# Reading a minibinder's interface with a DUF1330 protein

Our target was a bacterial protein containing a DUF1330 domain. The site was a largely helical surface bordered by strands, where hydrophobic side chains lay among charged ones.

Here is the target: MALNPTQEQIQKLLQSGHEGPVAMVNLLTFKDKNSYLRYAAGVEKIGGEFGLKLLFWGDVVTTVIGEDVEFQTIAIMEYPSLQAFIEFASSKKYDAIKKHRIEGLESQFLVATKQLKPED

And here is the starting minibinder, 65 residues long: MTIEEFVRVEMRKLVKQGADEYSAAALMFKILNDNGYLPKELLSDEQSEENLELFQRVYKEVKAE

Computed backbone of the complex, before any changes:
């Protein structure tokens, strides 16, 4: 069950050299949606302290090209920096709600991206 | 406006967009927090459950309209 980053994945993220905001793209497959909602409620309460901003929440309608995807929801959360993400993920407040994420998800992909804004 | 009345108004908008029950609830936590209906502190498990029960009940009522 790969619901937590490995030490190697965290090292790669921290060694990326990325500065500035990071948009964390979540691809979510639920095991227990009510449990995940308790996690989401917690994130809404504590996320402001770390500068988190929900950029996108979309439910998968269907796969249009390629093999059918298993994930059901795409959620994109902006963190003001990699440090903010690490501080959030390492916080006691996150630890208090983390169990709800683990109980609620069957699987997850979490991809760190830099949001690029096209010229007008 | 009571919290339940506010939830009902906002839930109608989400149902109109085609949100399912679970996505509507997730977005409702954000909507309530953004509009000052939730305390600043982390909600207890009991408080979160109370809100979830309200959201799910109102979703079903709105869906049945």

The binder's second helix lay across target Leu37, Ala41 and Trp57, while the following loop and third helix reached target Lys45, Arg38 and His100. Each mutant was compared with the current lead, the best design up to that point. Every structure, and every call on whether binding rose, fell or held, came from computation rather than measurement.

## 1. L52N

Let's begin in the binder's third helix, where L52N replaced a leucine resting against target Leu37. The prediction labelled this swap affinity-reducing, so the starting design stayed. The mutant could not be placed reliably on the target, but I suspect a polar amide was a poor partner for leucine.

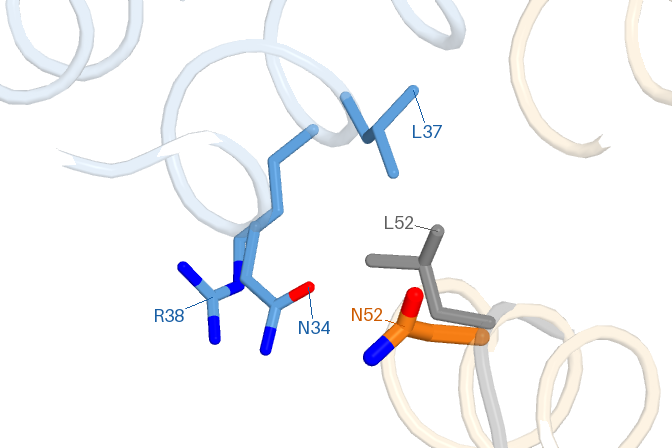
L52N laid onto the earlier design's pose near target Asn34, Leu37 and Arg38, with the old side chain gray, the new one orange and target residues blue. Dashes in these pictures mark polar contacts in a single prediction; the description keeps to bonds found in a majority of the models.

## 2. Y22F

Y22F removed the hydroxyl from a second-helix tyrosine that touched target Lys33 and Leu37. As I read the prediction, this was a gain for binding, and the mutant became the current lead. Phe22 kept those partners and added target Phe30, Tyr36 and Trp57, although binder Leu43 lost touch with target Lys45. Without a hydroxyl to satisfy, the ring probably settled more easily among the aromatics.

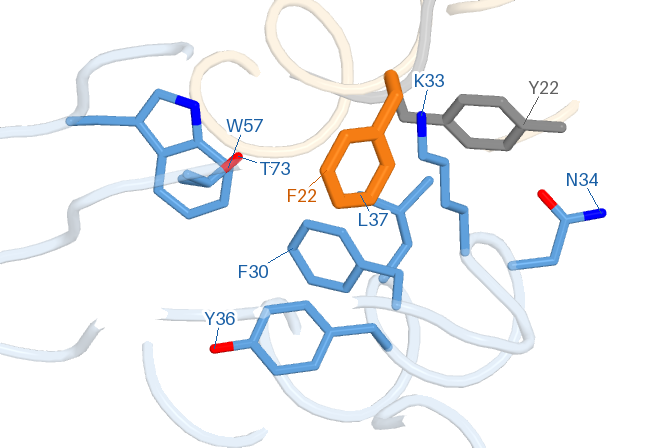
Y22F among target Phe30, Lys33, Tyr36, Leu37 and Trp57.

## 3. D34H

Further along that helix, D34H replaced an aspartate lying near another negative charge, target Glu44. With this swap in place, the binder was expected to bind worse, and Asp34 stayed. His34 found no lasting partner, while binder Asn33 gained contacts with target Glu44 and Lys45. You might have expected removing a repulsion to help, and the contacts did not explain why it failed to.

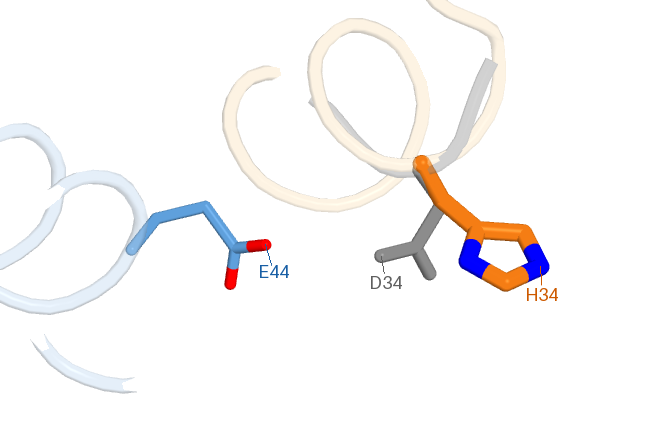
D34H beside target Glu44.

## 4. D45N

In the third helix, binder Asp45 hydrogen-bonded to target His100, and D45N kept its shape while removing its charge. The modelled grip loosened, and the swap was dropped. No trustworthy pose emerged, so I can only infer that the carboxylate mattered here.

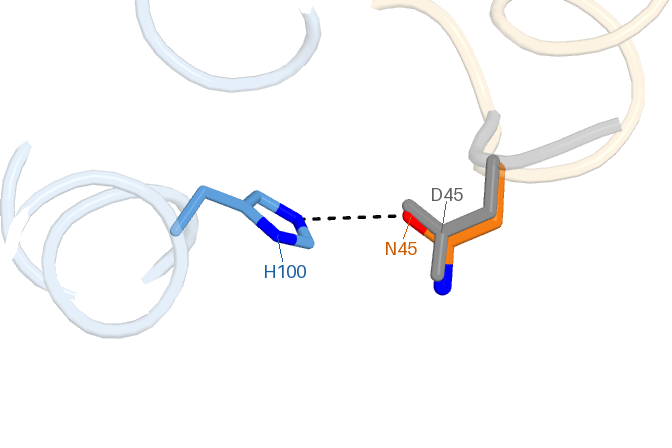
D45N beside target His100.

## 5. F22L

F22L put leucine in place of the binder ring nestled among target Phe30, Lys33, Tyr36, Leu37 and Trp57. The computed verdict was reduced affinity, so Phe22 remained. The mutant's placement was uncertain. Leucine is hydrophobic too, but it presumably could not fill that space as a broad, flat ring did.

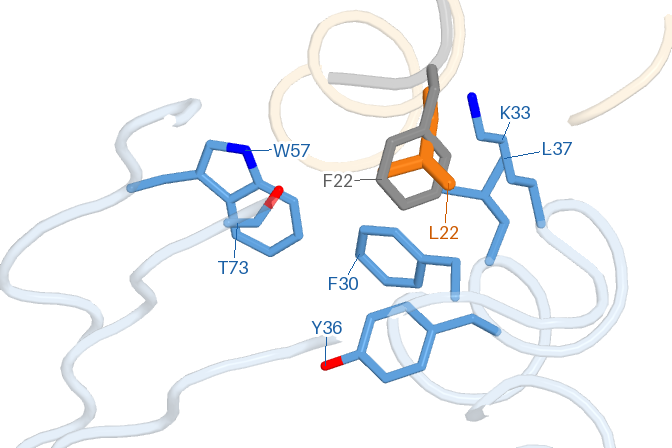
F22L among target Phe30, Lys33, Tyr36, Leu37 and Trp57.

## 6. L52I

Back in the third helix, L52I moved the branch point of a side chain that, in the current lead, touched target Asn34 and Leu37. I saw a predicted gain for binding here, and the swap was carried forward. Ile52 rested against Leu37 alone. Losing a contact hardly explained an improvement, though the new shape may have fitted that leucine more comfortably.

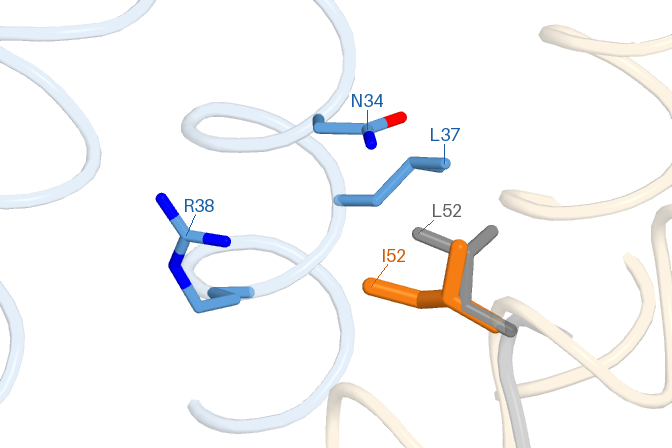
L52I near target Asn34, Leu37 and Arg38.

## 7. I52D

I52D then put an acid where binder Ile52 met target Leu37. With that change, the binder was predicted to bind far worse, and isoleucine stayed. There was no dependable pose to inspect. Together with the asparagine result, this suggested a need for a nonpolar side chain, with a charge especially costly to pull out of water.

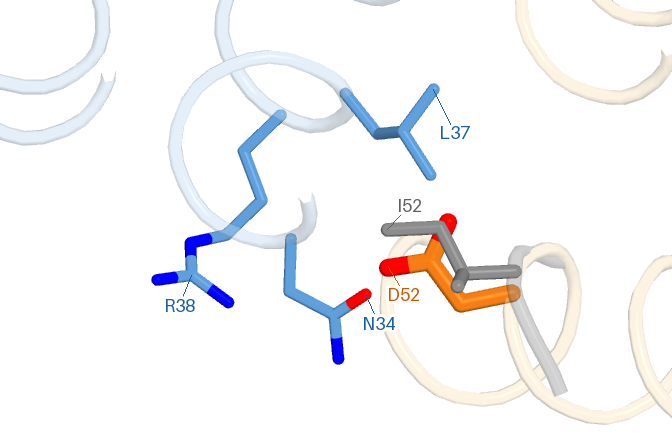
I52D laid onto the earlier design's pose near target Asn34, Leu37 and Arg38.

## 8. F22R

F22R brought arginine to the binder position that touched target Phe30, Lys33, Tyr36, Leu37 and Trp57. The computed grip loosened sharply, leaving the current lead unchanged. No convincing bound arrangement was found. A positive charge probably suited neither the hydrophobic surroundings nor the neighbouring lysine.

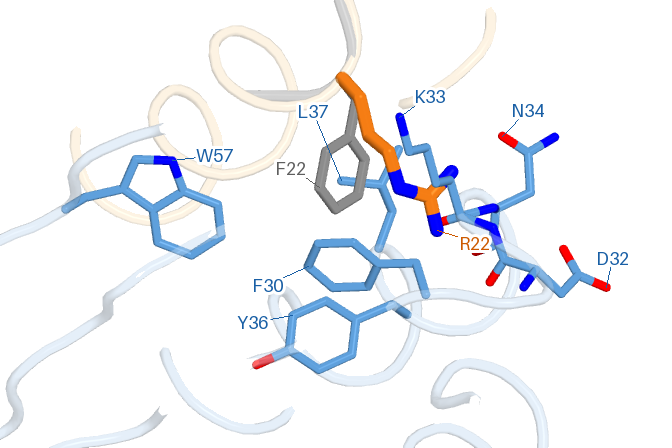
F22R laid onto the earlier design's pose among target Phe30, Lys33, Tyr36, Leu37 and Trp57.

## 9. F29H

Binder Phe29, in the second helix, covered target Ala41, and F29H gave it a smaller, more polar ring. This swap was marked down as lowering predicted affinity and was not kept. His29 still touched Ala41 and also reached target Leu37. Both are nonpolar, so the ring's character likely counted for more than the added contact.

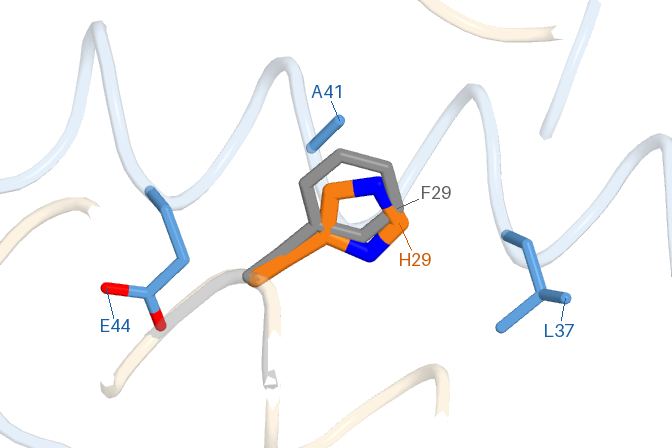
F29H near target Leu37, Ala41 and Glu44.

## 10. A26M

One helical turn earlier, A26M lengthened a small binder side chain that sat against target Trp57. To my eye, the prediction showed a loss for binding, and Ala26 stayed. Methionine kept Trp57 and added target Leu37 and Ala40, which left the loss unexplained. Pinning down such a flexible chain may have carried a cost.

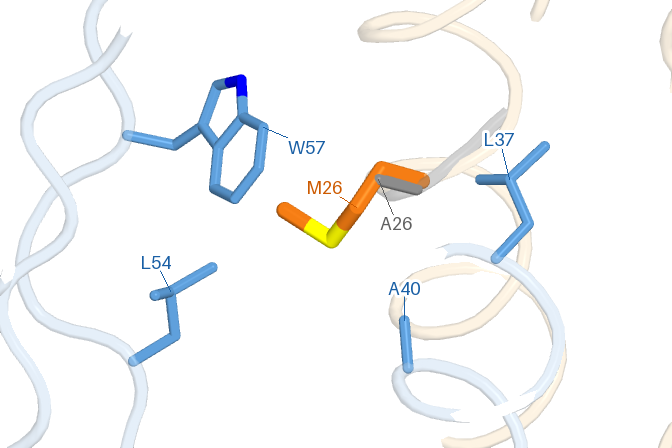
A26M near target Leu37, Ala40 and Trp57.

## 11. A25N

Next door, A25N replaced the binder alanine facing target Leu37. Carrying this swap, the binder was expected to bind much worse, so the alanine was retained. Asn25 still touched Leu37. My inference is that a larger, polar group was pressed onto a side chain that offered it no hydrogen bond.

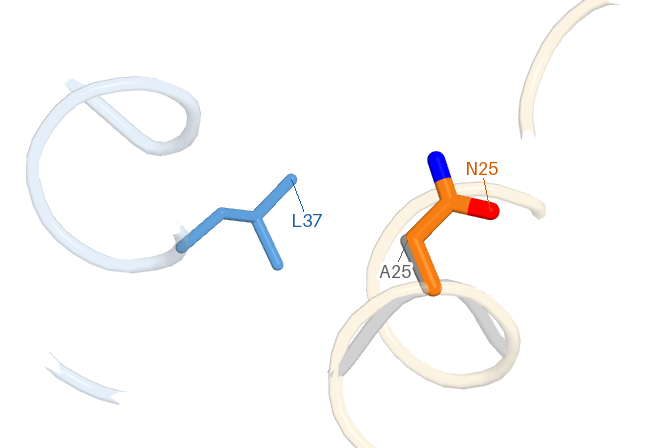
A25N beside target Leu37.

## 12. D45Q

D45Q returned to the binder aspartate bonded to target His100, this time with a longer amide. The predicted hold on the target weakened, and Asp45 stayed. Gln45 lay against target Arg38, and the histidine bond was gone. Both neutral amides had now fallen short, which pointed toward a role for the negative charge.

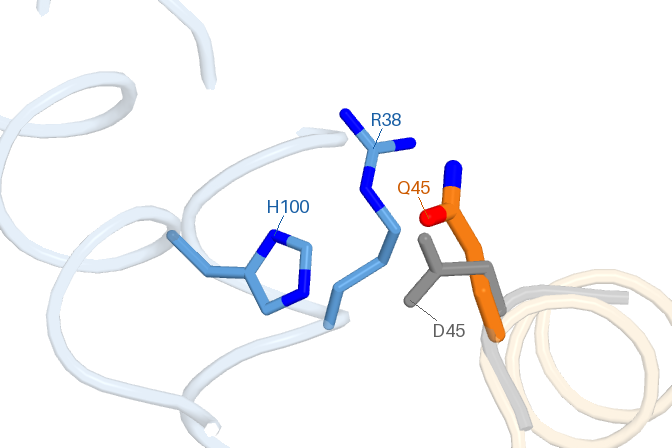
D45Q with target Arg38 and His100.

## 13. A26Y

A26Y placed a large aromatic ring where binder Ala26 met target Trp57. The computed call was roughly affinity-neutral, and the current lead kept its alanine. Tyr26 touched target Tyr36 and Ala40 as well as Trp57. So bulk alone was unlikely to have been methionine's problem, yet neither larger residue turned its extra contacts into an advantage.

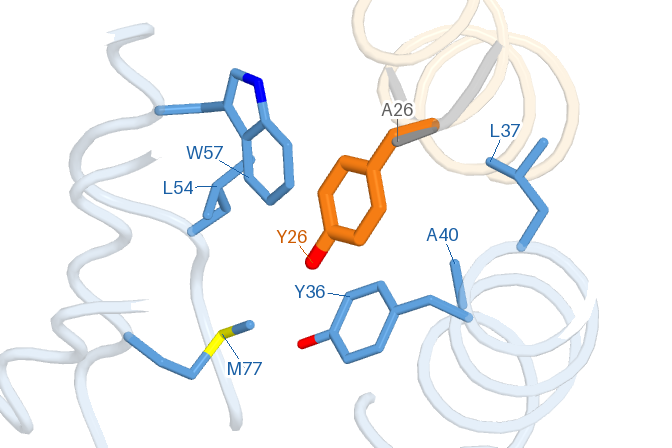
A26Y near target Tyr36, Ala40 and Trp57.

## 14. D20S

In the loop before the second helix, D20S replaced a binder aspartate sitting close to target Asp59. The way I saw it, this was a predicted gain for binding, and the mutant became the current lead. Ser20 hydrogen-bonded to Asp59 through both backbone and side chain. The swap apparently traded a repulsion for an attraction.

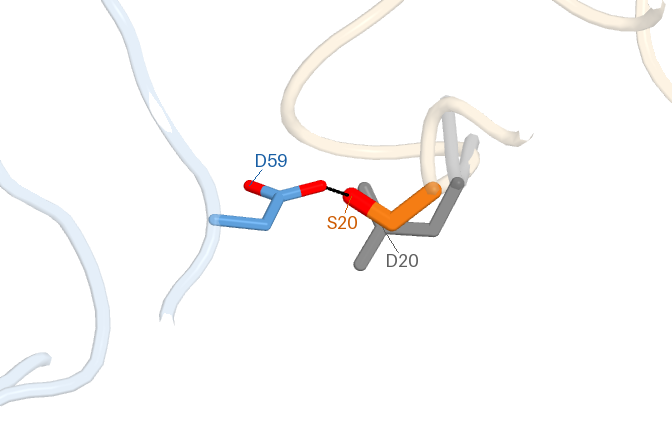
D20S beside target Asp59.

## 15. A19Y

In the same loop, A19Y enlarged an alanine that only grazed target Asp59. With tyrosine there, the binder was modelled as binding worse, and the swap was set aside. Tyr19 merely brushed target Trp57. The ring seemed to find no useful seat, though that alone did not account for the decline.

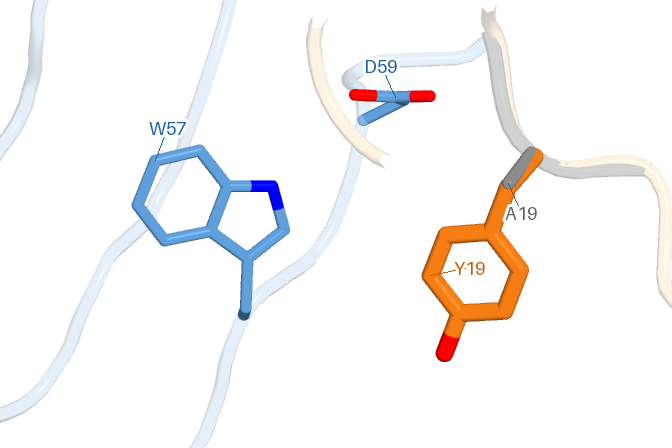
A19Y near target Trp57 and Asp59.

## 16. S23K

S23K changed a second-helix serine that lay against target Trp57 and hydrogen-bonded to both it and target Asp59. The modelled grip slackened greatly, so Ser23 stayed. Lys23 still touched Trp57 and bonded to its backbone, but lost Asp59 despite their opposite charges. Binder Leu27 and Lys30 also came away from target Trp57 and Leu54, respectively, while binder Asn33 and Ser48 gained contacts elsewhere. Lysine was probably too long for this close approach and shifted the helix.

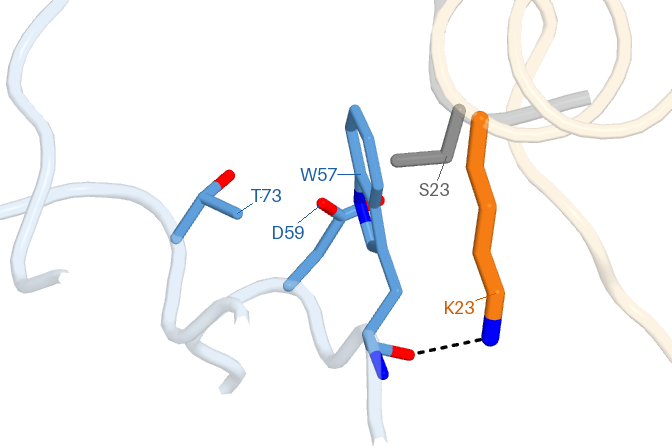
S23K near target Trp57, Asp59 and Thr73.

## 17. E41G

In the loop before the third helix, E41G removed a binder side chain at a position that scarcely met target Lys45. The prediction classed it as affinity-enhancing, and it was kept. Gly41 remained just as marginal, but binder Leu42 regained a contact with target Ile46 seen in the starting design. Glycine's backbone freedom may have helped its neighbour settle.

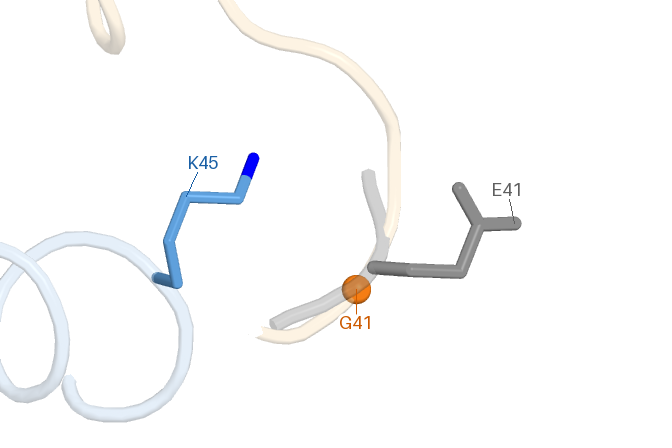
E41G beside target Lys45.

## 18. E49D

E49D shortened a third-helix acid that formed a salt bridge with target Arg38. I read the computed result as a gain for binding, and the swap joined the current lead. Asp49 made the same salt bridge, so the contacts offered no clear reason. Perhaps the shorter chain gave up less freedom in forming it.

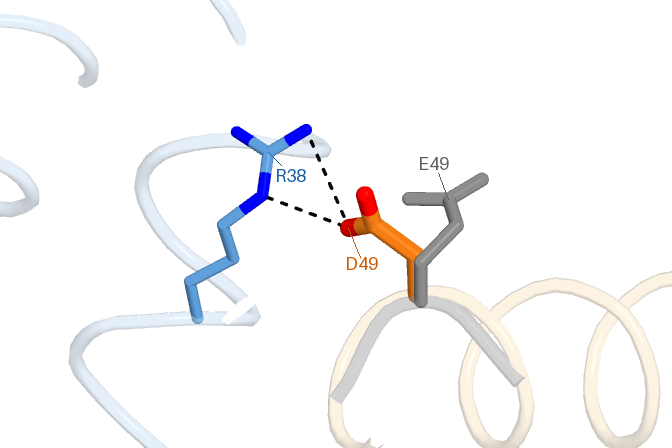
E49D beside target Arg38.

## What this target wants

The best design overall carried D20S/Y22F/E41G/E49D/L52I. It was predicted to bind far better than the start, and its interface was modelled with confidence.

Here is its sequence: MTIEEFVRVEMRKLVKQGASEFSAAALMFKILNDNGYLPKGLLSDEQSDENIELFQRVYKEVKAE

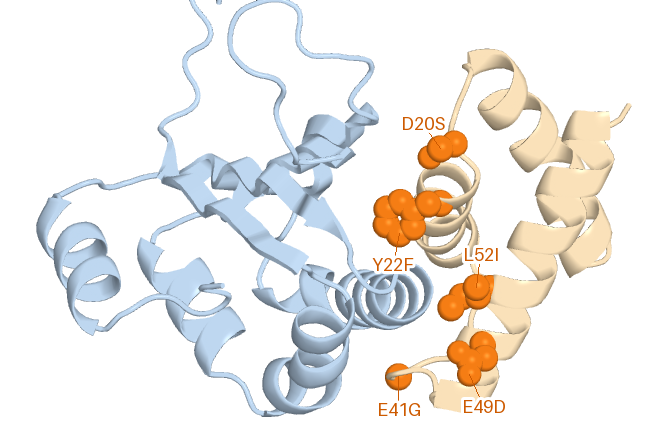
The whole final complex, with the target pale blue, the binder pale orange and the side chains that differ from the start as orange spheres.

So what should you take home? The predictions favored a nonpolar centre on the binder: Phe22 among target Phe30, Tyr36 and Trp57, Ala25 and Ile52 against target Leu37, and Phe29 over target Ala41. At binder position 26, alanine sufficed and tyrosine was tolerated.

Around that centre, they favored short polar side chains, with binder Ser20 and Ser23 bonding to target Asp59, binder Asp45 to target His100, and binder Asp49 to target Arg38. They also preferred glycine at loop position 41, beside the binder's Leu42.

They argued against polar or charged replacements at binder positions 22, 25, 29 and 52, leucine at 22, lysine at 23 and neutral amides at 45. Tyrosine at 19, methionine at 26 and histidine at 34 were disfavored too, for less clear reasons. Across these mutants, matching the local shape and chemistry did more for predicted binding than simply touching more of the target.